A nanobody against a DUF5615 domain-containing protein

A glutamate projects from a helix of this DUF5615 domain-containing protein, placing a negative charge among the hydrophobic side chains of the site the nanobody addresses. The structures and binding changes described here are a prediction model's presumably reasonable estimates, and none has been measured.

Target sequence: MIALLLDQGLAPGAAAILRERGFDAIHVIEIGLDRADDSDILAAARLQNRTCVTLDHDFHTHLAVAGQGRPSVILLRIEGLVAAEQADLIGSICINCDALLTEGAAVSADGRSLRVRRLPLR

Starting nanobody: EVQLVESGGGQVETGGSLRLSCQASGSISSIHRMAWFRQRPGKEREFVATILNIFGITTYGSSVKGRFTISRDNAKSTVYLQMNSLKPEDTAVYYCYAYSGGRKSWGQGTQVTVSS

This is the structural model for those sequences.
Amino acid sequence: MIALLLDQGLAPGAAAILRERGFDAIHVIEIGLDRADDSDILAAARLQNRTCVTLDHDFHTHLAVAGQGRPSVILLRIEGLVAAEQADLIGSICINCDALLTEGAAVSADGRSLRVRRLPLR
Amino acid sequence: EVQLVESGGGQVETGGSLRLSCQASGSISSIHRMAWFRQRPGKEREFVATILNIFGITTYGSSVKGRFTISRDNAKSTVYLQMNSLKPEDTAVYYCYAYSGGRKSWGQGTQVTVSS
């Protein structure tokens, strides 16, 4: 089961809903990283062996510059989702991409499609 | 640009059923999300249900889960909301919503009234 770290772009309620559904999910506000830079969030996710979830397109740039195989990242390319929608989409990605996220991947999703790139991005 | 037209609203007794339709037109090829929202008397607009193409995901608001079903007919560019076991608190204007290419589109709304 993939462990998750949701960044400040996601609703804190999405992490709670994911936990109710049996996922190991936390939001950055729960660990005091709600104002942290992307690099700090990636470092925390890496140390805790968590997949980072974000709406921020710049996370892929940070992964590419770092040249590392972890953490995996899920980028949601659709805005305005309520917490329950975020939780459902994130959970479905985890189920469908479990092996890829475990091995190290950057996954991006909108409401129509999923794109997967294996890490490192360089 | 996406235009949305709702239909199927009306008056129904408690425990009854209604089916709402929302037909999308215009630049529909880039639609990512179609959803229903509602505005109950004296309340702010609230989420009811959504459908995404990816993985066949549907999501429901807690007050309607188990009673309402969202579905899609891609050939007709139409989204449906099947509303069963209706309660007086479901009385609202129901709005169709689409998110496409970074833009939000709303229909004009259709009134649903559930009587005791």

Numbering runs sequentially along each chain, without an antibody scheme. The glutamate, target Glu85, initially meets binder Arg33, Phe47, Thr50 and Thr59. CDR2 also lies along the helix toward target Asn96 and hydrogen-bonds, backbone to backbone, with Gly111 in a nearby target loop.

With S30I in CDR1, the nanobody is predicted to bind far more weakly. Binder Ser30 only grazes target Arg112, yet the isoleucine variant cannot be placed reliably on the target. So slight a contact does not explain the loss. The starting design remains the current lead.

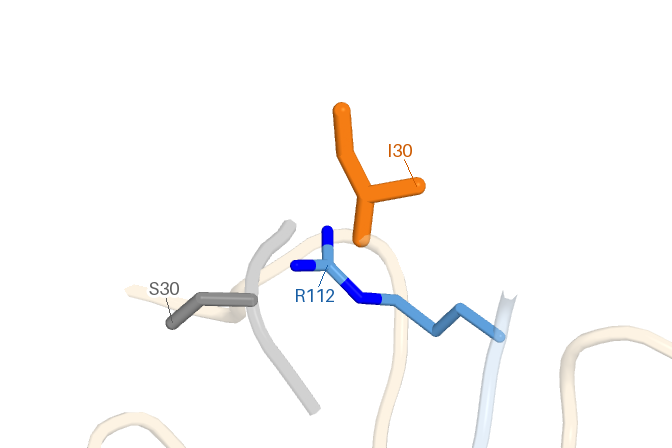
S30I laid onto the earlier pose near target Arg112, with the old side chain gray, the new one orange and the target blue. Only one of the repeated predictions is pictured each time, with dashes for its possible hydrogen bonds; the discussion ignores those that don't recur across predictions.

I54L in CDR2 raises predicted affinity and becomes the current lead. Either residue packs along target Gly111 to Leu114 and keeps the backbone hydrogen bond to Gly111, while binder His32 gains a hydrogen bond to target Asp110. Moving the side-chain branch away from the backbone may let the two loops settle together more comfortably.

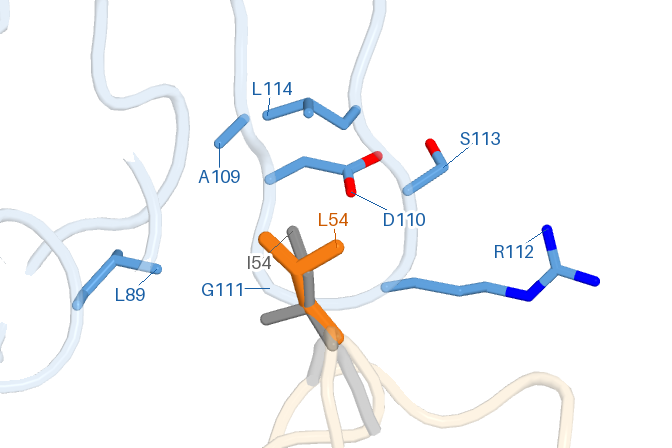
I54L with target Leu89 and Ala109 through Leu114.

Predicted affinity is lower with Y99F in CDR3, so tyrosine stays. Binder Tyr99 rests against target Ile78, whereas phenylalanine finds no lasting contact. Binder His32 also shifts its hydrogen bond to the backbone of target Asp110. The hydroxyl may help position the ring, although it has no evident bonding partner on the target.

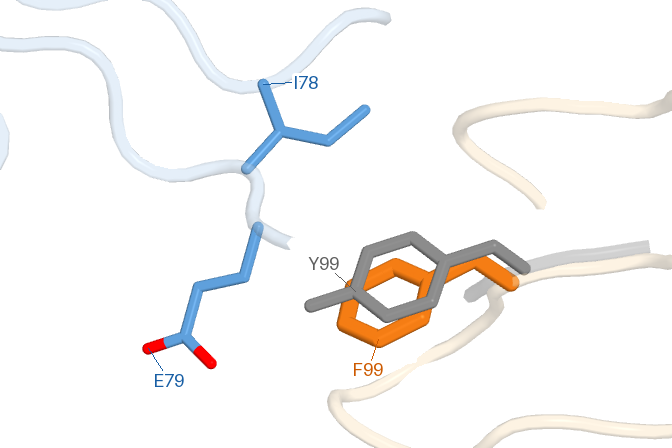
Y99F beside target Ile78 and Glu79.

H32D in CDR1 leaves predicted affinity about the same and is not kept. Histidine hydrogen-bonds to target Asp110 and packs against it and Arg112. Aspartate instead touches target Gly111 and forms a salt bridge with Arg112, but brings its negative charge close to Asp110. The gain and the penalty plausibly cancel.

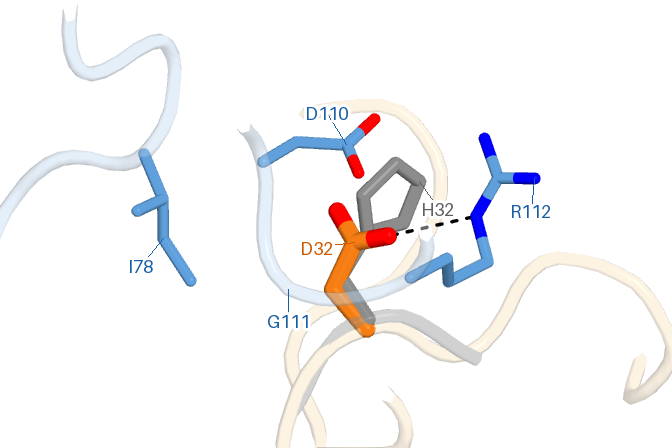
H32D with target Ile78, Asp110, Gly111 and Arg112.

The CDR2 variant F55Y is predicted to bind much more weakly and is dropped. Binder Phe55 lies against Ser92, Ile93 and Asn96 on the target helix, and with tyrosine the binding mode becomes uncertain. The only addition is a hydroxyl, which suggests that the ring's tip has little room or little tolerance for polarity.

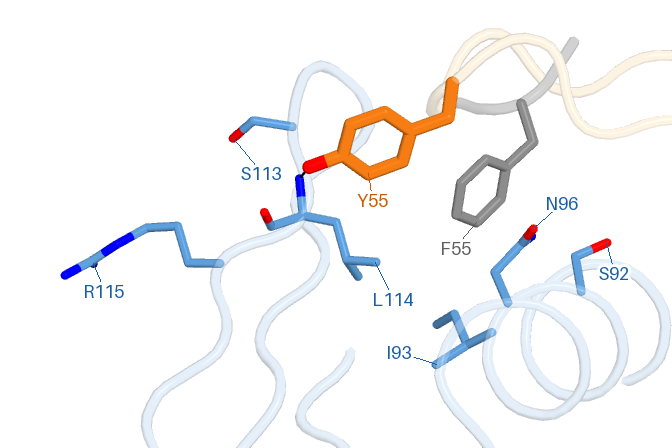
F55Y among target Ser92, Ile93, Asn96 and Leu114.

Together, H32E, L52F and K104R give higher predicted affinity, and all three enter the current lead. Binder Glu32 exchanges histidine's hydrogen bond to target Asp110 for one to the Gly111 backbone, packing along that loop despite the nearby like charge. In CDR2, Leu52 touches target Leu89, whereas the larger Phe52 reaches Ile78, Leu81 and Glu85. Neither lysine nor arginine at CDR3 position 104 engages the target consistently. The first two mutations look the likelier contributors, but this variant cannot apportion the credit.

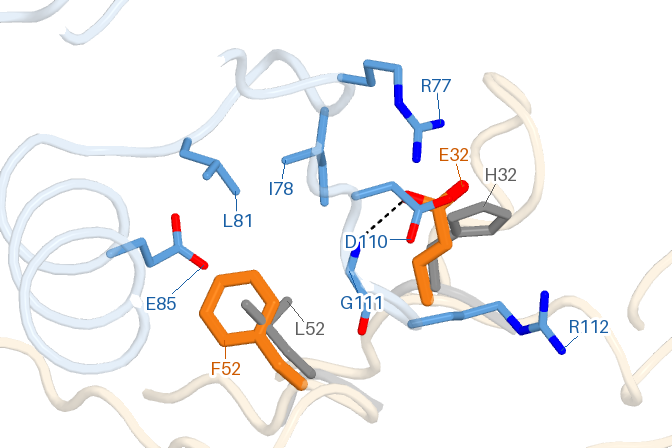
H32E and L52F with target Ile78, Leu81, Glu85 and Asp110 through Arg112.

Combining S30F, R33V and L54D lowers predicted affinity sharply, leaving the current lead in place. No dependable complex emerges, so only the old contacts offer clues. Valine cannot reproduce binder Arg33's salt bridge to target Glu85 or its hydrogen bond to the Gly80 backbone. Aspartate puts a charge where binder Leu54 packs on the target loop, and phenylalanine adds bulk near target Arg112. Any of these could contribute.

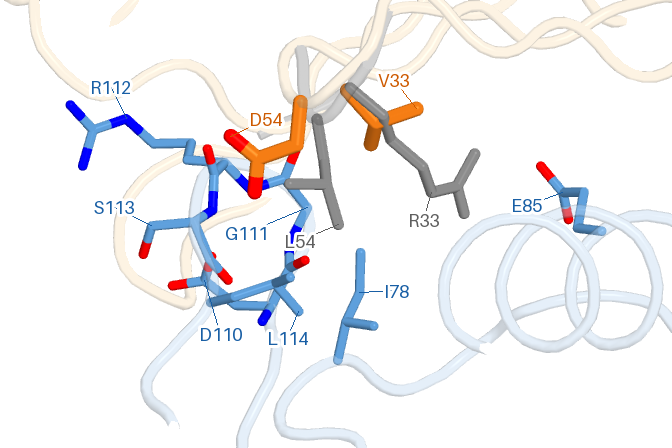
L54D and R33V laid onto the earlier pose, with target Ile78, Glu85 and Asp110 through Leu114.

With R33K in CDR1, the nanobody is predicted to bind more tightly, and this becomes the current lead. Lysine keeps the salt bridge to target Glu85 and the packing on Leu81, while giving up arginine's contacts with Ile78 and the Gly80 backbone. Binder Leu54 also stops packing on target Gly111. Lost contacts do not explain a gain, though the slimmer cation may fit more easily beside binder Phe52.

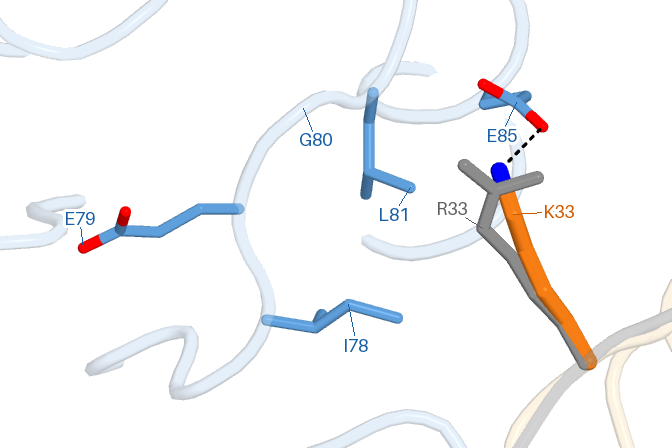
R33K with target Ile78 through Leu81 and Glu85.

Predicted affinity falls a long way with F55Q, which is set aside. Glutamine hydrogen-bonds to target Asn96 but surrenders the ring's packing on Ser92, Asn96 and Leu114. Target Leu89 meanwhile loses contact with binder Ile57 and gains it with binder Phe52. Taken with the tyrosine result, this suggests that position 55 needs a snug nonpolar surface, for which a hydrogen bond is a poor substitute.

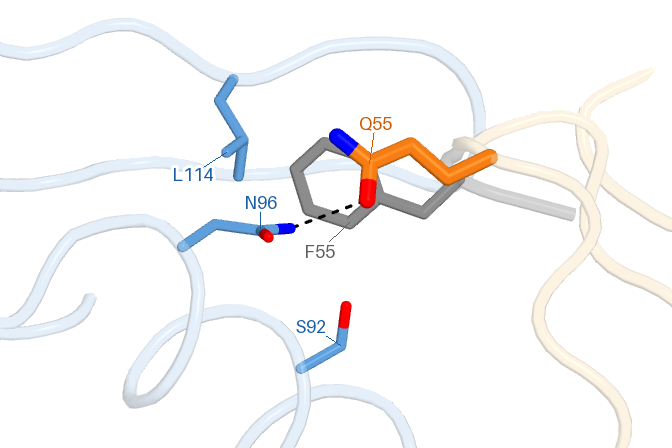
F55Q with target Ser92, Asn96 and Leu114.

The CDR2 combination T50A, L54V and F55W is predicted to bind far more weakly and is not adopted. Its placement on the target is unreliable. Alanine lacks the hydroxyl with which binder Thr50 bonds to target Glu85, valine has less reach than leucine toward target Arg112 and Ser113, and tryptophan may overfill the space that binder Phe55 occupies. Their separate costs are unknown.

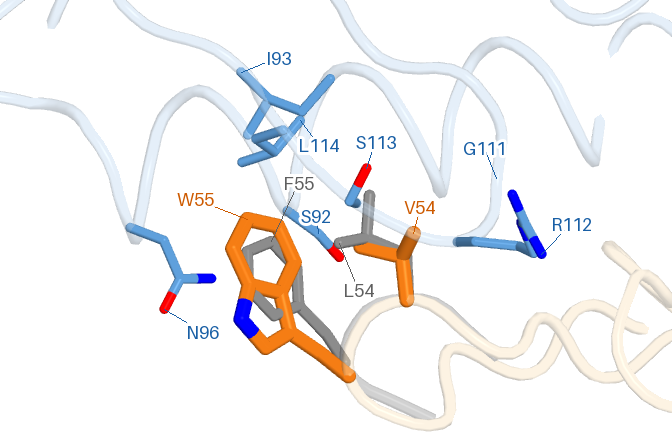
L54V and F55W with target Ser92, Ile93, Asn96 and Gly111 through Leu114.

S30F on its own gives lower predicted affinity, so serine remains. Like serine, the ring only brushes target Arg112. Elsewhere, binder Glu32 loses its hydrogen bond to target Gly111 and binder Lys33 leaves target Leu81, although binder Leu54 regains its packing on Gly111. A bulky hydrophobe here seems to disturb the rest of CDR1 while adding little of its own.

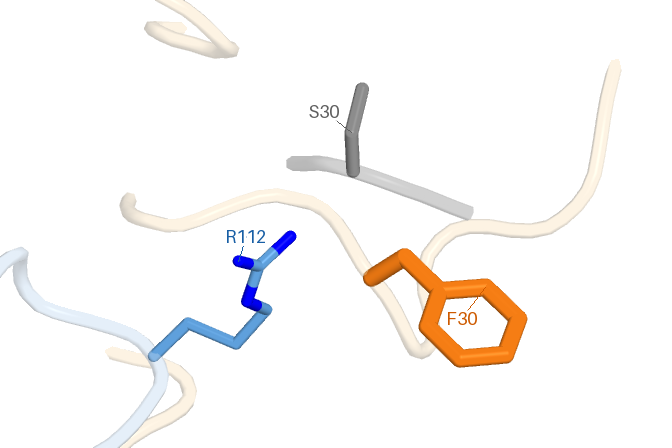
S30F beside target Arg112.

A variant carrying S30N, K33E and I57V is predicted to bind much more weakly and is discarded. It has no well-defined binding mode. Charge reversal is the obvious suspect, since it replaces the salt-bridge partner of target Glu85 with another acid. However, valine also trims binder Ile57, which lies on target Asp88, Leu89 and Ser92, and asparagine alters the sensitive position 30, so the blame cannot be assigned.

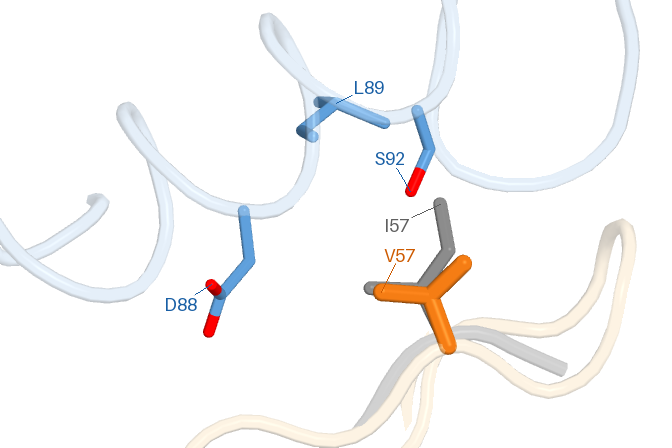
I57V laid onto the earlier pose, with target Asp88, Leu89 and Ser92.

T58I in CDR2 makes no appreciable difference to predicted affinity and is not carried forward. Threonine and isoleucine both sit at the fringe of target Asp88. The neighbouring binder residues Ile57 and Thr59 do the packing on the helix, which probably explains the tolerance.

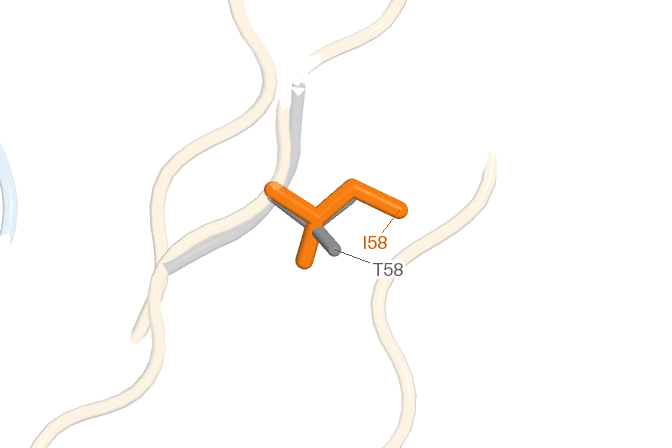
T58I, with no target residue near enough to draw.

Predicted affinity is essentially unchanged by S30T, and the current lead keeps serine. Both side chains make only glancing contact with target Arg112. Threonine branches just as isoleucine does, so branching alone is unlikely to explain the earlier loss. Small size and a hydroxyl may be what suit this position.

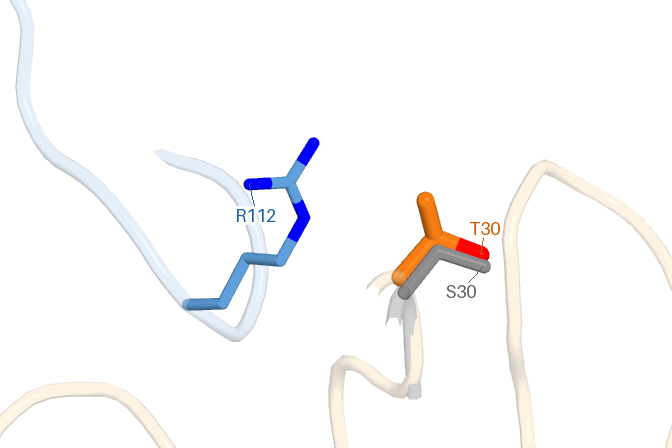
S30T beside target Arg112.

With K33R, T50N and L54F, predicted affinity is far lower, and none is retained. The complex is too uncertain to read new contacts from. Binder Lys33 and Thr50, the polar partners of target Glu85, change shape together, while a ring replaces the leucine against target Arg112 and Ser113. Arginine supports a defined complex in earlier designs, so it is unlikely to be the whole cause.

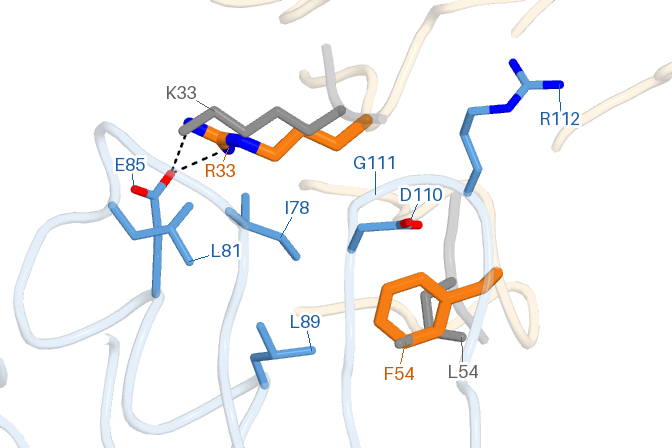
L54F and K33R with target Leu81, Glu85, Leu89 and Asp110 through Arg112.

The set K33R, F52L and I57T is predicted to bind far more weakly, and the current lead stands. Binder Arg33 keeps the contacts with target Glu85 and Leu81, while binder Leu52 withdraws from those residues to target Leu89. Threonine at 57 still touches target Asp88 and hydrogen-bonds to Ser92, but no longer covers Leu89. Binder Phe55 picks up target Ile93. Reversing two earlier mutations while making a packing residue polar probably costs more than the new contacts return.

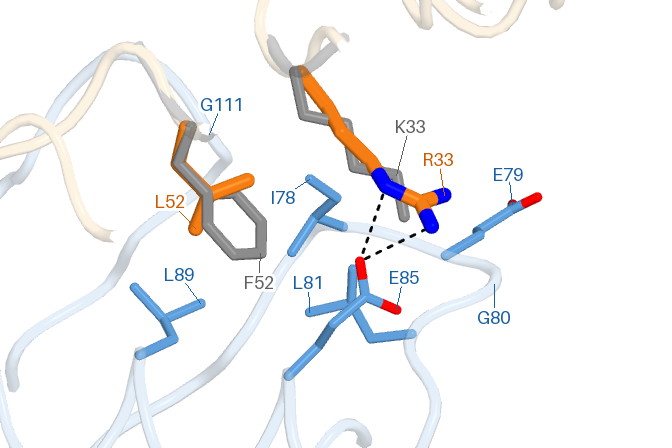
K33R and F52L with target Ile78, Leu81, Glu85 and Leu89.

K33L, F52L and Y99W together bring much lower predicted affinity and are rejected. The variant finds no convincing position on the target. Leucine at 33 cannot form the salt bridge to target Glu85, leucine at 52 removes the ring lying against target Leu81 and Glu85, and tryptophan enlarges the side chain that meets target Ile78. The missing charge is a plausible cause, though it is not isolated here.

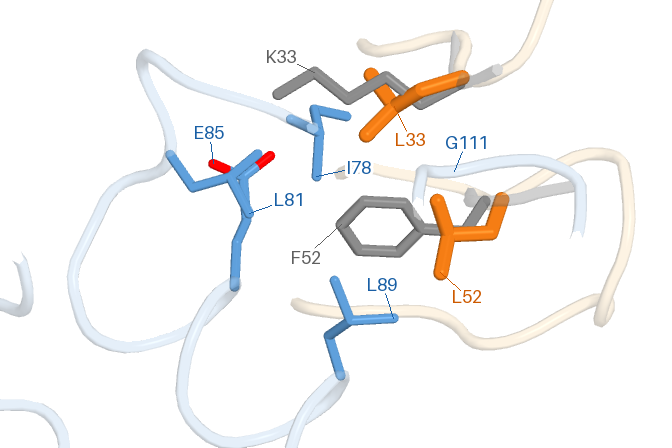
F52L and K33L laid onto the earlier pose, with target Ile78, Leu81, Glu85 and Leu89.

The best design overall carries H32E, R33K, L52F, I54L and K104R. It is predicted to bind far more tightly than the starting nanobody, and its interface is modelled with confidence.

Final sequence: EVQLVESGGGQVETGGSLRLSCQASGSISSIEKMAWFRQRPGKEREFVATIFNLFGITTYGSSVKGRFTISRDNAKSTVYLQMNSLKPEDTAVYYCYAYSGGRRSWGQGTQVTVSS

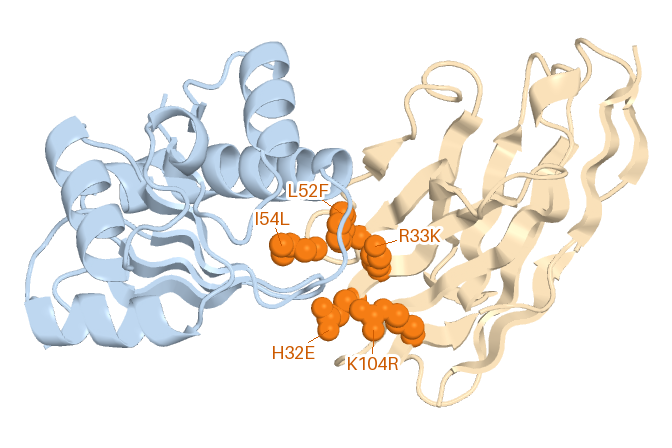
The whole final complex, with the target pale blue, the binder pale orange and the side chains that differ from the start as orange spheres.

The predictions favor a binder that surrounds target Glu85 with a positive charge at position 33, a hydrogen bond from Thr50, and packing from Phe47, Phe52 and Thr59. Lysine does better than arginine at 33 in the setting where they are compared alone. Along the target helix, the favored binder residues are a plain phenyl ring at 55 and probably a hydrophobe such as Ile57. At the target loop, the backbone of binder residues 53 and 54 pairs with Gly111, with leucine preferred to isoleucine at 54, and binder position 32 accepts histidine or an acid. Against target Ile78, tyrosine is preferred to phenylalanine at binder position 99.

The clearest things to avoid in the binder are polar groups at 55 and bulky hydrophobes at 30, where serine or threonine suffices. Removing the positive charge at 33 also looks costly to predicted affinity, although every variant that does so carries other mutations as well.